# Reshaping a nanobody against a DUF2750 protein

The starting design is a 119-residue nanobody, and its target is a DUF2750 domain-containing protein from Bacteroidota, possibly just one domain of it. All structures and binding outcomes here are a computer model's predictions, not measurements.

Target sequence: MIPTFTVPESLHYIVEHHKAFIEKVCAAELVYTLKNEEGYVSSACNLMEDDEGVPYDKMCFWSDKALAESCMVAEWQDCRVDMIPLSTFIESWCIGMSSEGLIAGTEASAEGIGFEIDPLELILELAAQLEHTGKSIQLEKFKDINELVQQIKDILS

Starting nanobody: QVKLQESGGGLVQPGGSLRLSCASSVPLSSLLAMGWYRQAPGKQRELVAGIDNDGDTNYADSVKGRFTISRDDAKNTVFLQMNSLTTEDTAVYYCNALEIVRRRLYEYWGQGTQVTVSS

The two are predicted to dock like this:
């Protein structure tokens, strides 16, 4: 459970913060998350449920270290911030979360719940942003980002 | 697919009022939220007002007290009442809707309606 918020001010701000997350993460090529001694933390989704009405599990990410630190309260008070290079986030984290049925949460804060997104869709958004700004990113497991994007589009189609 | 159709834009003098409408092809209760954005020439699109399925509303600081968002579920329509208009409100106004289906959040846009505030 994310302990820093219970009622979002507006769902549209969640979307706008997510759009900013995409821009900032692609510019810095870094993503932040939270971990404790038992591993990386997860929580139940606020917006997404399976066909039986059970919330999916999610892992949370931030574009800003201070924003991530602001969420270290209540059940997460003993966490620390961990930093993930964007290439590793795409190739290892998002793909791994997809294989485990997890959702990615972005930019949760004291002012509202975070955005929630399928991790393969998140890769597509990140790739589109990198292309839009003319940035390239080196991958180790795939030839390039375009190959990965095409494989994801085939899976999602 | 959710289809959104705006209407009610036009030319108005400073100090005047306009009411924008956005008709949805689906019941509003099936949507997570609806809202209005605007984009003036040379500026980024900005959120103007939002209303969620619980009826909670929010407004950009620049329009608070002058604009009111509301919904009529029987007509599948969301409205933006715009009062005390100034030339700074001149923009294309876009209706927006949010929907969650399974594991994806979808964002839908109308085609936009022009609002011009000019003497």
């Amino acid at each position: 459970m994310i302990p820093t918020f219970t009622v979002p001010e507006s769902l549209h701000y969640i979307v706008e913060h997510h759009k900013a997350f995409i821009e900032k993460v692609c510019a810095a090529e870094l993503v932040y998350t939270l971990k404790n001694e038992e591993g990386y933390v997860s929580s139940a989704c606020n917006l997404m449920e399976d066909d039986e009405g059970v919330p999916y599990d999610k892992m949370c990410f931030w574009s800003d270290k201070a924003l991530a630190e602001s969420c270290m309260v209540a059940e997460w008070q003993d966490c620390r911030v961990d930093m993930i290079p964007l290439s590793t986030f795409i190739e290892s984290w998002c793909i791994g979360m997809s294989s485990e049925g997890l959702i990615a949460g972005t930019e949760a804060s004291a002012e509202g719940i975070g955005f929630e997104i399928d991790p393969l869709e998140l890769i597509l958004e990140l790739a589109a942003q990198l292309e839009h700004t003319g940035k390239s990113i080196q991958l180790e497991k795939f030839k390039d980002i375009n190959e990965l994007v095409q494989q994801i589009k085939d899976i999602l189609s | 697919q959710v289809k959104l159709q705006e209407s009610g834009g036009g030319l108005v003098q400073p100090g005047g009022s306009l009411r924008l409408s956005c008709a949805s092809s689906v019941p509003l209760s099936s949507l997570l939220a609806m809202g209005w954005y605007r984009q003036a020439p040379g500026k980024q699109r900005e959120l103007v007002a939002g209303i969620d399925n619980d009826g909670d509303t929010n407004y950009a600081d620049s329009v608070k007290g002058r604009f009111t968002i509301s919904r009529d579920d029987a007509k599948n329509t969301v409205f933006l009442q715009m009062n005390s208009l100034t030339t700074e409100d001149t923009a294309v106004y876009y209706c927006n809707a949010l929907e969650i289906v399974r594991r994806r959040l979808y964002e839908y846009w109308g085609q936009g309606t022009q609002v011009t505030v000019s003497s």

Numbering runs sequentially along each chain, without an antibody scheme. The nanobody's framework, CDR1 and the base of CDR3 gather around a target helix bearing L11, H12, Y13, V15, E16 and K19. The rest of CDR3 reaches the target's L47/M48 loop, F115 and the acidic D118 and E121. Each step modifies the best design so far, called the parent.

## The CDR loops

The first step combines N58->T and R103->F, and predicted affinity decreases sharply. In the parent, N58 hydrogen-bonds to target S10 and rests against Y13. Binder R103 lies on target Y56 and I103, hydrogen-bonds to the backbone of G101 and L102, and forms a salt bridge with D118. Phenylalanine cannot supply those polar links, but the variant has no reliable pose and either change could be responsible.

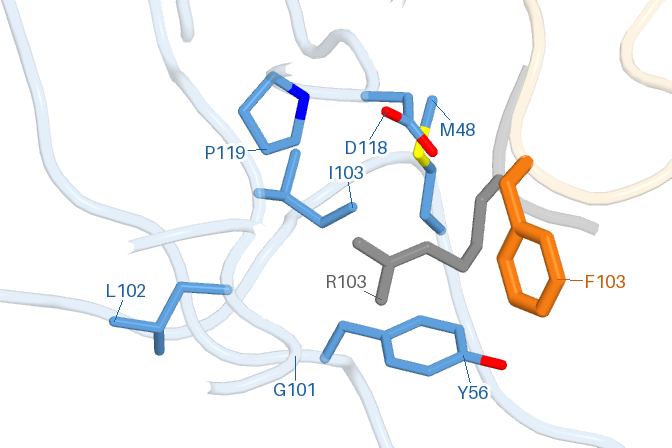
R103->F near target Y56, I103 and D118, with the old side chain gray, the new one orange and the target blue. The close-ups each come from a single predicted structure, whose polar contacts are dashed; only those that persist from model to model count as bonds in the text.

With L32->F in CDR1, predicted affinity decreases. Both side chains touch target L11. Elsewhere, binder R102 gains a salt bridge to target D51, and binder E107 no longer sits close to the like-charged target E16. Both shifts look favorable, so the contacts leave this loss unexplained.

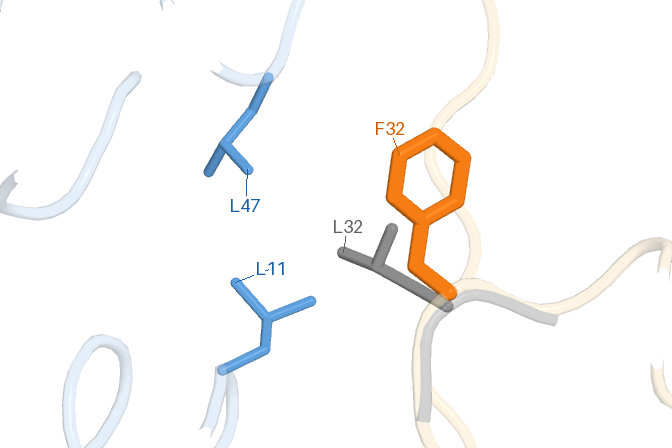
L32->F beside target L11 and L47.

Pairing I100->F with L105->E brings a large decrease in predicted affinity. The parent's I100 nestles against target L47 and M48, and its L105 against F115. A ring may crowd the first patch, and a charge may sit poorly on the second, but the model cannot place this variant with confidence.

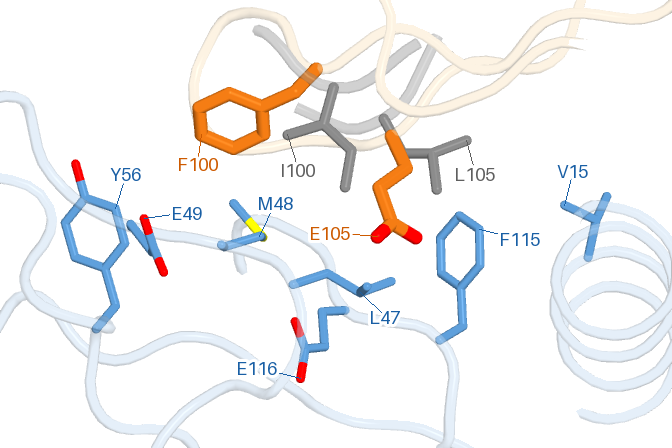
I100->F and L105->E among target L47, M48 and F115.

L105->A leaves predicted affinity about the same. Alanine only grazes target F115 and its neighbors, and binder L98 loses contact with target L11 and H12. Meanwhile, binder D52 meets target L11 and binder R102 pairs with target D51, which may compensate. Leucine appears dispensable here, though the starting design remains the parent.

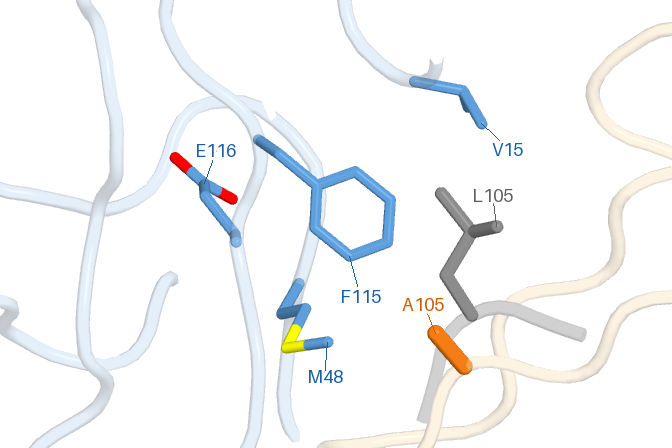
L105->A near target V15, M48 and F115.

When I100->F comes with R104->F, predicted affinity decreases steeply. Binder R104 had formed a salt bridge with target E121, which phenylalanine cannot do, and the ring again replaces the isoleucine that met target L47 and M48. No dependable pose emerges to separate the two effects.

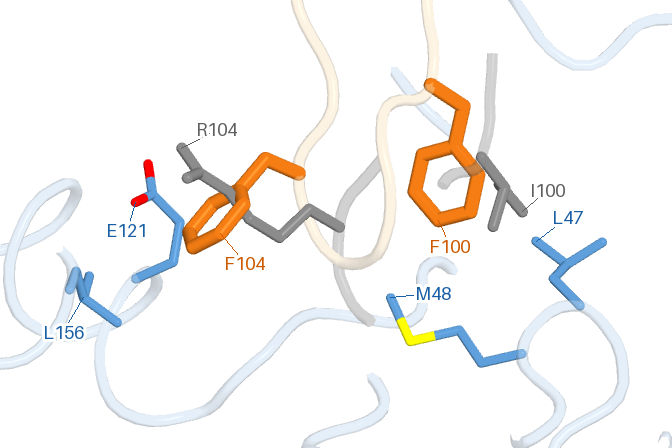
I100->F and R104->F with target L47, M48 and E121.

## Around the target's H12

The next step makes G50->D and D52->N in CDR2, and predicted affinity increases. Glycine scarcely reached target H12, whereas aspartate lies against it and hydrogen-bonds to both H12 and S10. Binder N96 also settles against H12, while position 52 gives up a faint contact with target L11. A hydrogen-bond acceptor plausibly suits this serine and histidine, though neither change is tested alone. Both carry forward into the new parent.

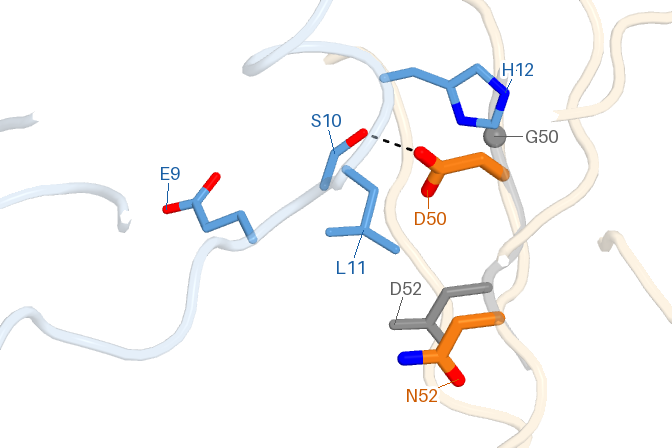
G50->D and D52->N near target S10, L11 and H12.

Predicted affinity decreases greatly with N96->I and I100->F. Isoleucine cannot keep the hydrogen bond from binder N96 to target H12, and again there is no trustworthy pose. All three pairs containing F100 have fared this way, which casts suspicion on a ring beside target L47 and M48 without isolating it.

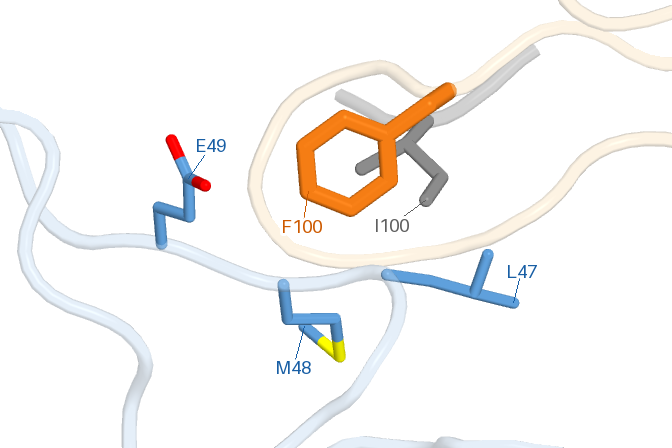
I100->F beside target L47, M48 and E49.

L98->Y by itself causes a large decrease in predicted affinity. The parent's leucine fits among target L11, H12 and V15, and with tyrosine the model finds no convincing pose. The likely reading is that this spot wants a compact hydrophobic side chain and cannot take a long ring with a polar tip.

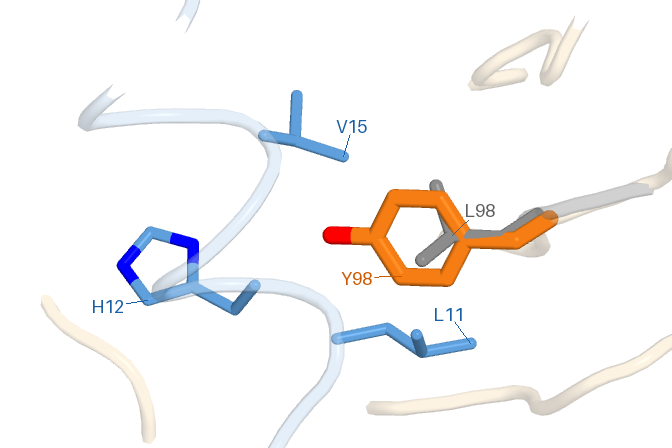
L98->Y among target L11, H12 and V15.

For D50->S with L98->N, predicted affinity again decreases sharply. Serine removes the carboxylate that bonded to target S10 and H12, and asparagine puts a polar amide where leucine met target L11 and V15. The pose is uncertain and the blame shared, but the result fits a need for hydrophobic packing at 98.

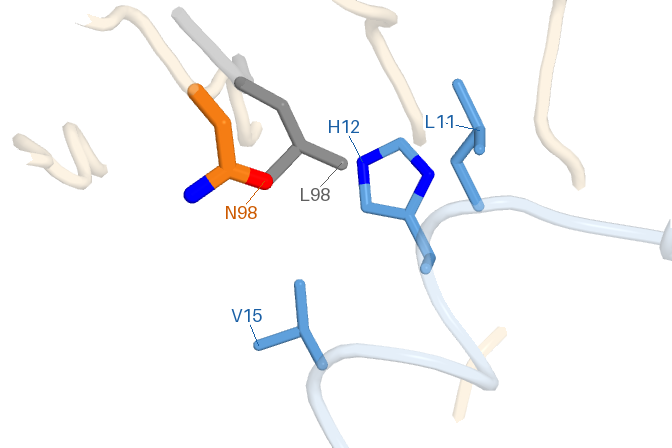
L98->N, overlaid on the parent's pose, with target L11, H12 and V15.

## CDR3 and its neighbors

Combining G35->T with L105->N decreases predicted affinity by a wide margin. The parent's L105 touches target V15 and F115; asparagine keeps only F115 and adds a hydrogen bond to the target's E116 backbone. Threonine makes no lasting contact where glycine brushed target H12. Binder D50 loses H12, and binder L47 loses target Y13. New links from binder Y37 to target H12 and binder R102 to target D51 do not make up for it. Crowding by threonine and polarity at 105 are both possible causes.

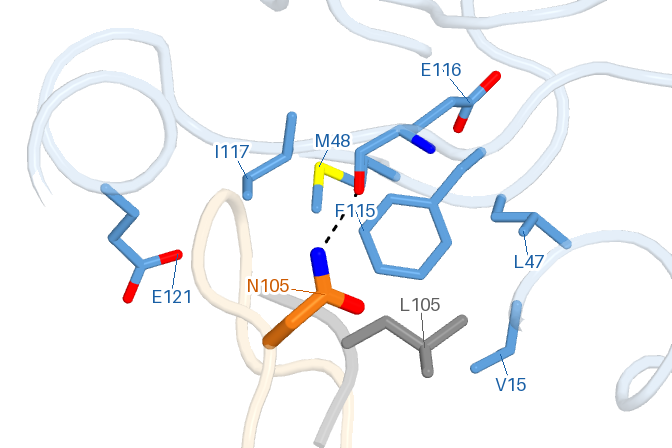
L105->N near target V15, F115 and E116.

R103->T decreases predicted affinity. Threonine still touches target Y56 and I103 and hydrogen-bonds to D118, but the salt bridge and the bonds to the target backbone at L102 and D118 are gone. This single change suggests that arginine's reach and positive charge matter beyond simple packing.

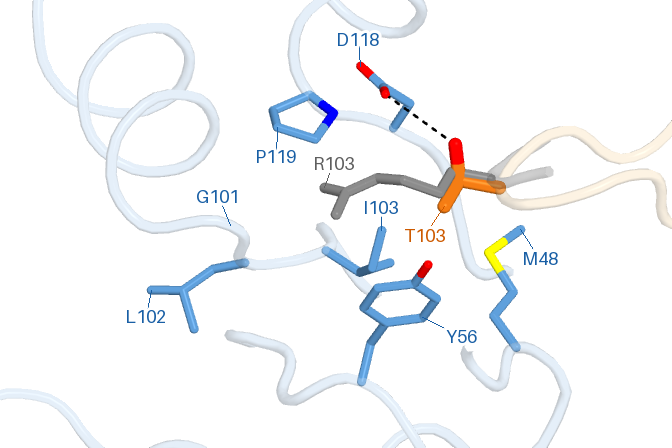
R103->T with target Y56, L102, I103 and D118.

A decrease in predicted affinity also follows L32->Y with D50->S. Tyrosine keeps target L11 and reaches target L47, while serine stays against H12 without aspartate's hydrogen bonds. Three other contacts disappear: binder N96 packing against target H12, L98 against V15, and the E107 salt bridge to K19. The result echoes the earlier ring at 32, although serine may contribute.

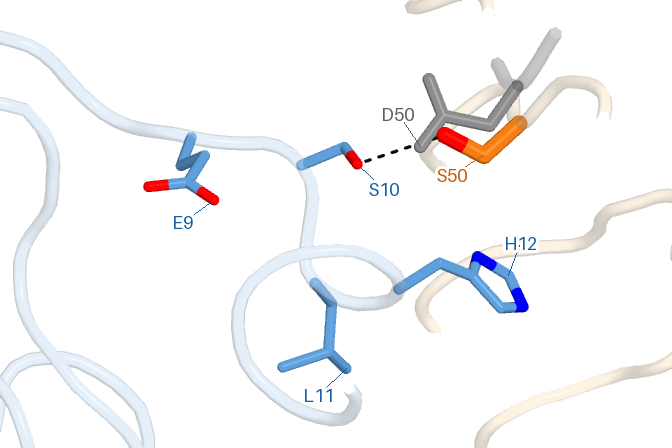
D50->S beside target S10 and H12.

Predicted affinity holds roughly steady with I100->L. Leucine retains target M48 but lets go of target L47, and binder N96 no longer packs against target H12. An aliphatic side chain of the same size seems acceptable here, but the parent keeps its isoleucine.

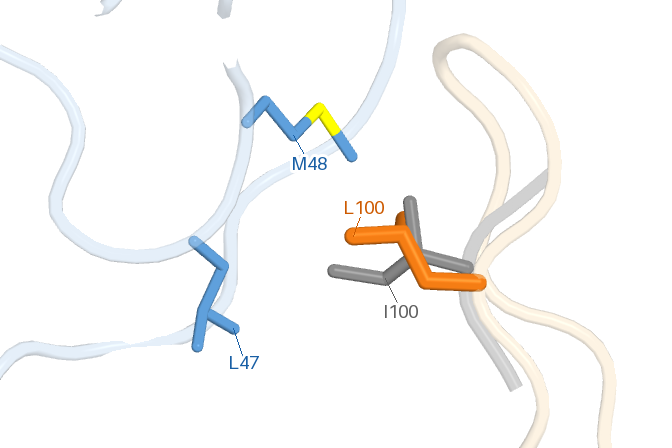
I100->L against target L47 and M48.

With D54->G and L105->F, predicted affinity increases. Position 54 has no stable target contact before or after. Phenylalanine touches the same target V15 and F115 as leucine, while binder N96 loses its packing against target H12. The ring may cover this hydrophobic patch more fully, or glycine may help indirectly by relaxing CDR2 or removing a negative charge. Both changes join the parent.

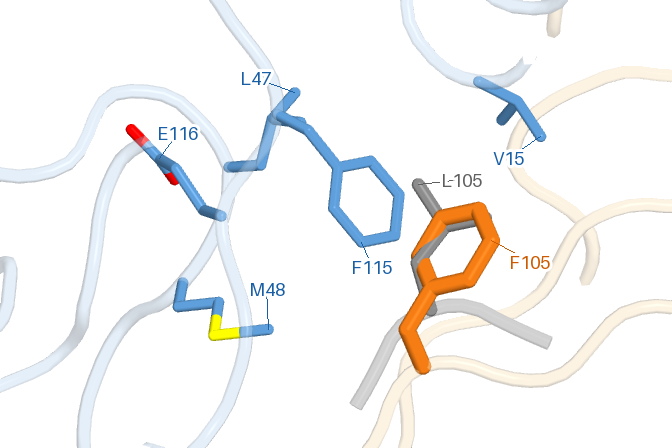
L105->F beside target V15 and F115.

## The rim around the target's S10 and L11

L32->E increases predicted affinity and is carried forward. Leucine in this parent only skims target L11, whereas glutamate rests against it, presumably through its methylene groups. Binder R102 also packs against target D51. However, binder D50 loses its hydrogen bonds to target H12 and its packing on S10, and binder R45 comes near the like-charged target K19. The contacts explain the gain only partly.

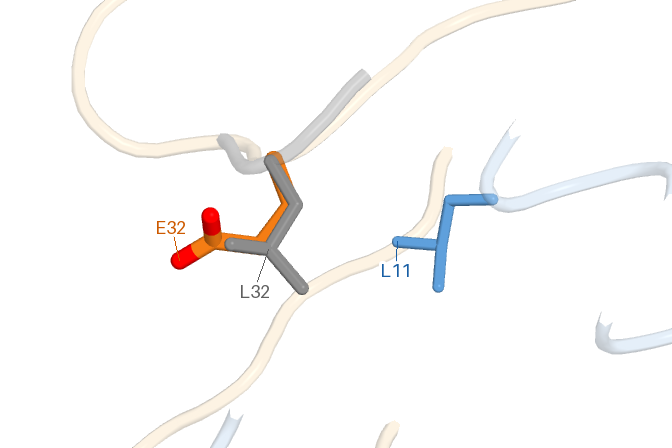
L32->E beside target L11.

D50->G with Y106->A leaves predicted affinity essentially unchanged, and the parent stays. Neither residue at 106 holds a target contact. Glycine gives up the hydrogen bond to target S10 and most contact with H12, but binder N58 now bonds to S10, and N58 and the Y59 backbone engage target Y13. Binder R45 also moves away from target K19. These shifts may compensate, so D50 does not appear essential in this setting.

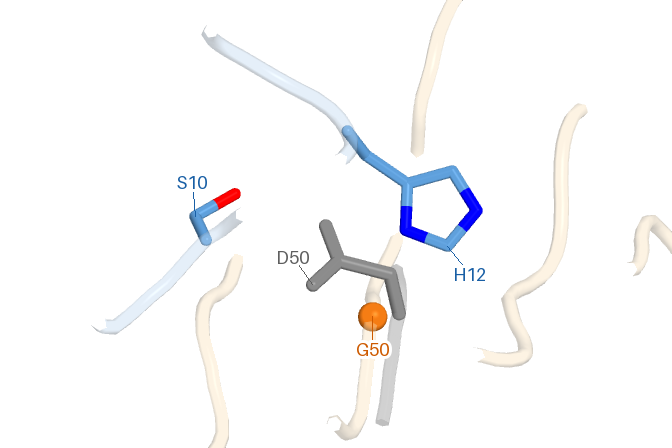
D50->G beside target S10 and H12.

## What the target wants

The best design carries L32->E, G50->D, D52->N, D54->G and L105->F. Its predicted affinity is far above the starting design's, and its interface is modelled with confidence.

Final nanobody: QVKLQESGGGLVQPGGSLRLSCASSVPLSSLEAMGWYRQAPGKQRELVADINNGGDTNYADSVKGRFTISRDDAKNTVFLQMNSLTTEDTAVYYCNALEIVRRRFYEYWGQGTQVTVSS

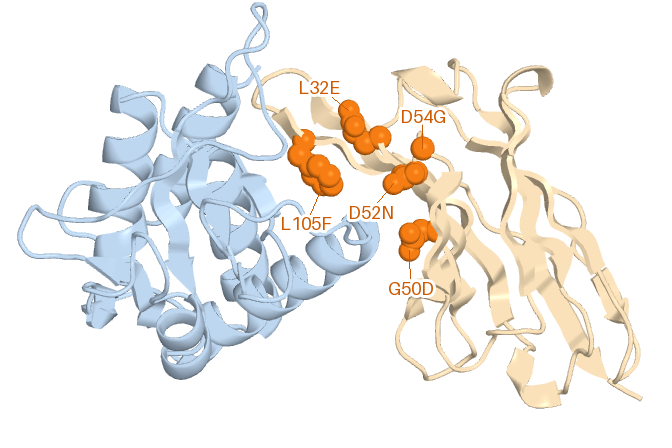
The final complex, with the target pale blue, the binder pale orange and side chains that differ from the start as orange spheres.

The predictions favor a compact hydrophobic center with polar partners around it. The clearest preferences are leucine at binder position 98, against target L11, H12 and V15, and arginine at 103, reaching target D118 and the nearby backbone. Position 100 accepts isoleucine or leucine at the target's L47/M48 loop. Position 105 suits a nonpolar residue by target V15 and F115, with phenylalanine in the best design. At 32, beside target L11, glutamate is preferred.

The best design also keeps hydrogen bonds from binder Y37, N96 and the apparently replaceable D50 to target E16, H12 and S10, respectively. Binder R102, R104 and E107 form salt bridges with target D51, E121 and K19, though none of these six positions is tested alone.

The predictions argue against aromatic rings at 32 and 98, and against trading R103 for a short neutral residue. On evidence from paired changes only, they also disfavor phenylalanine at 100 and polar or charged side chains at 98 and 105.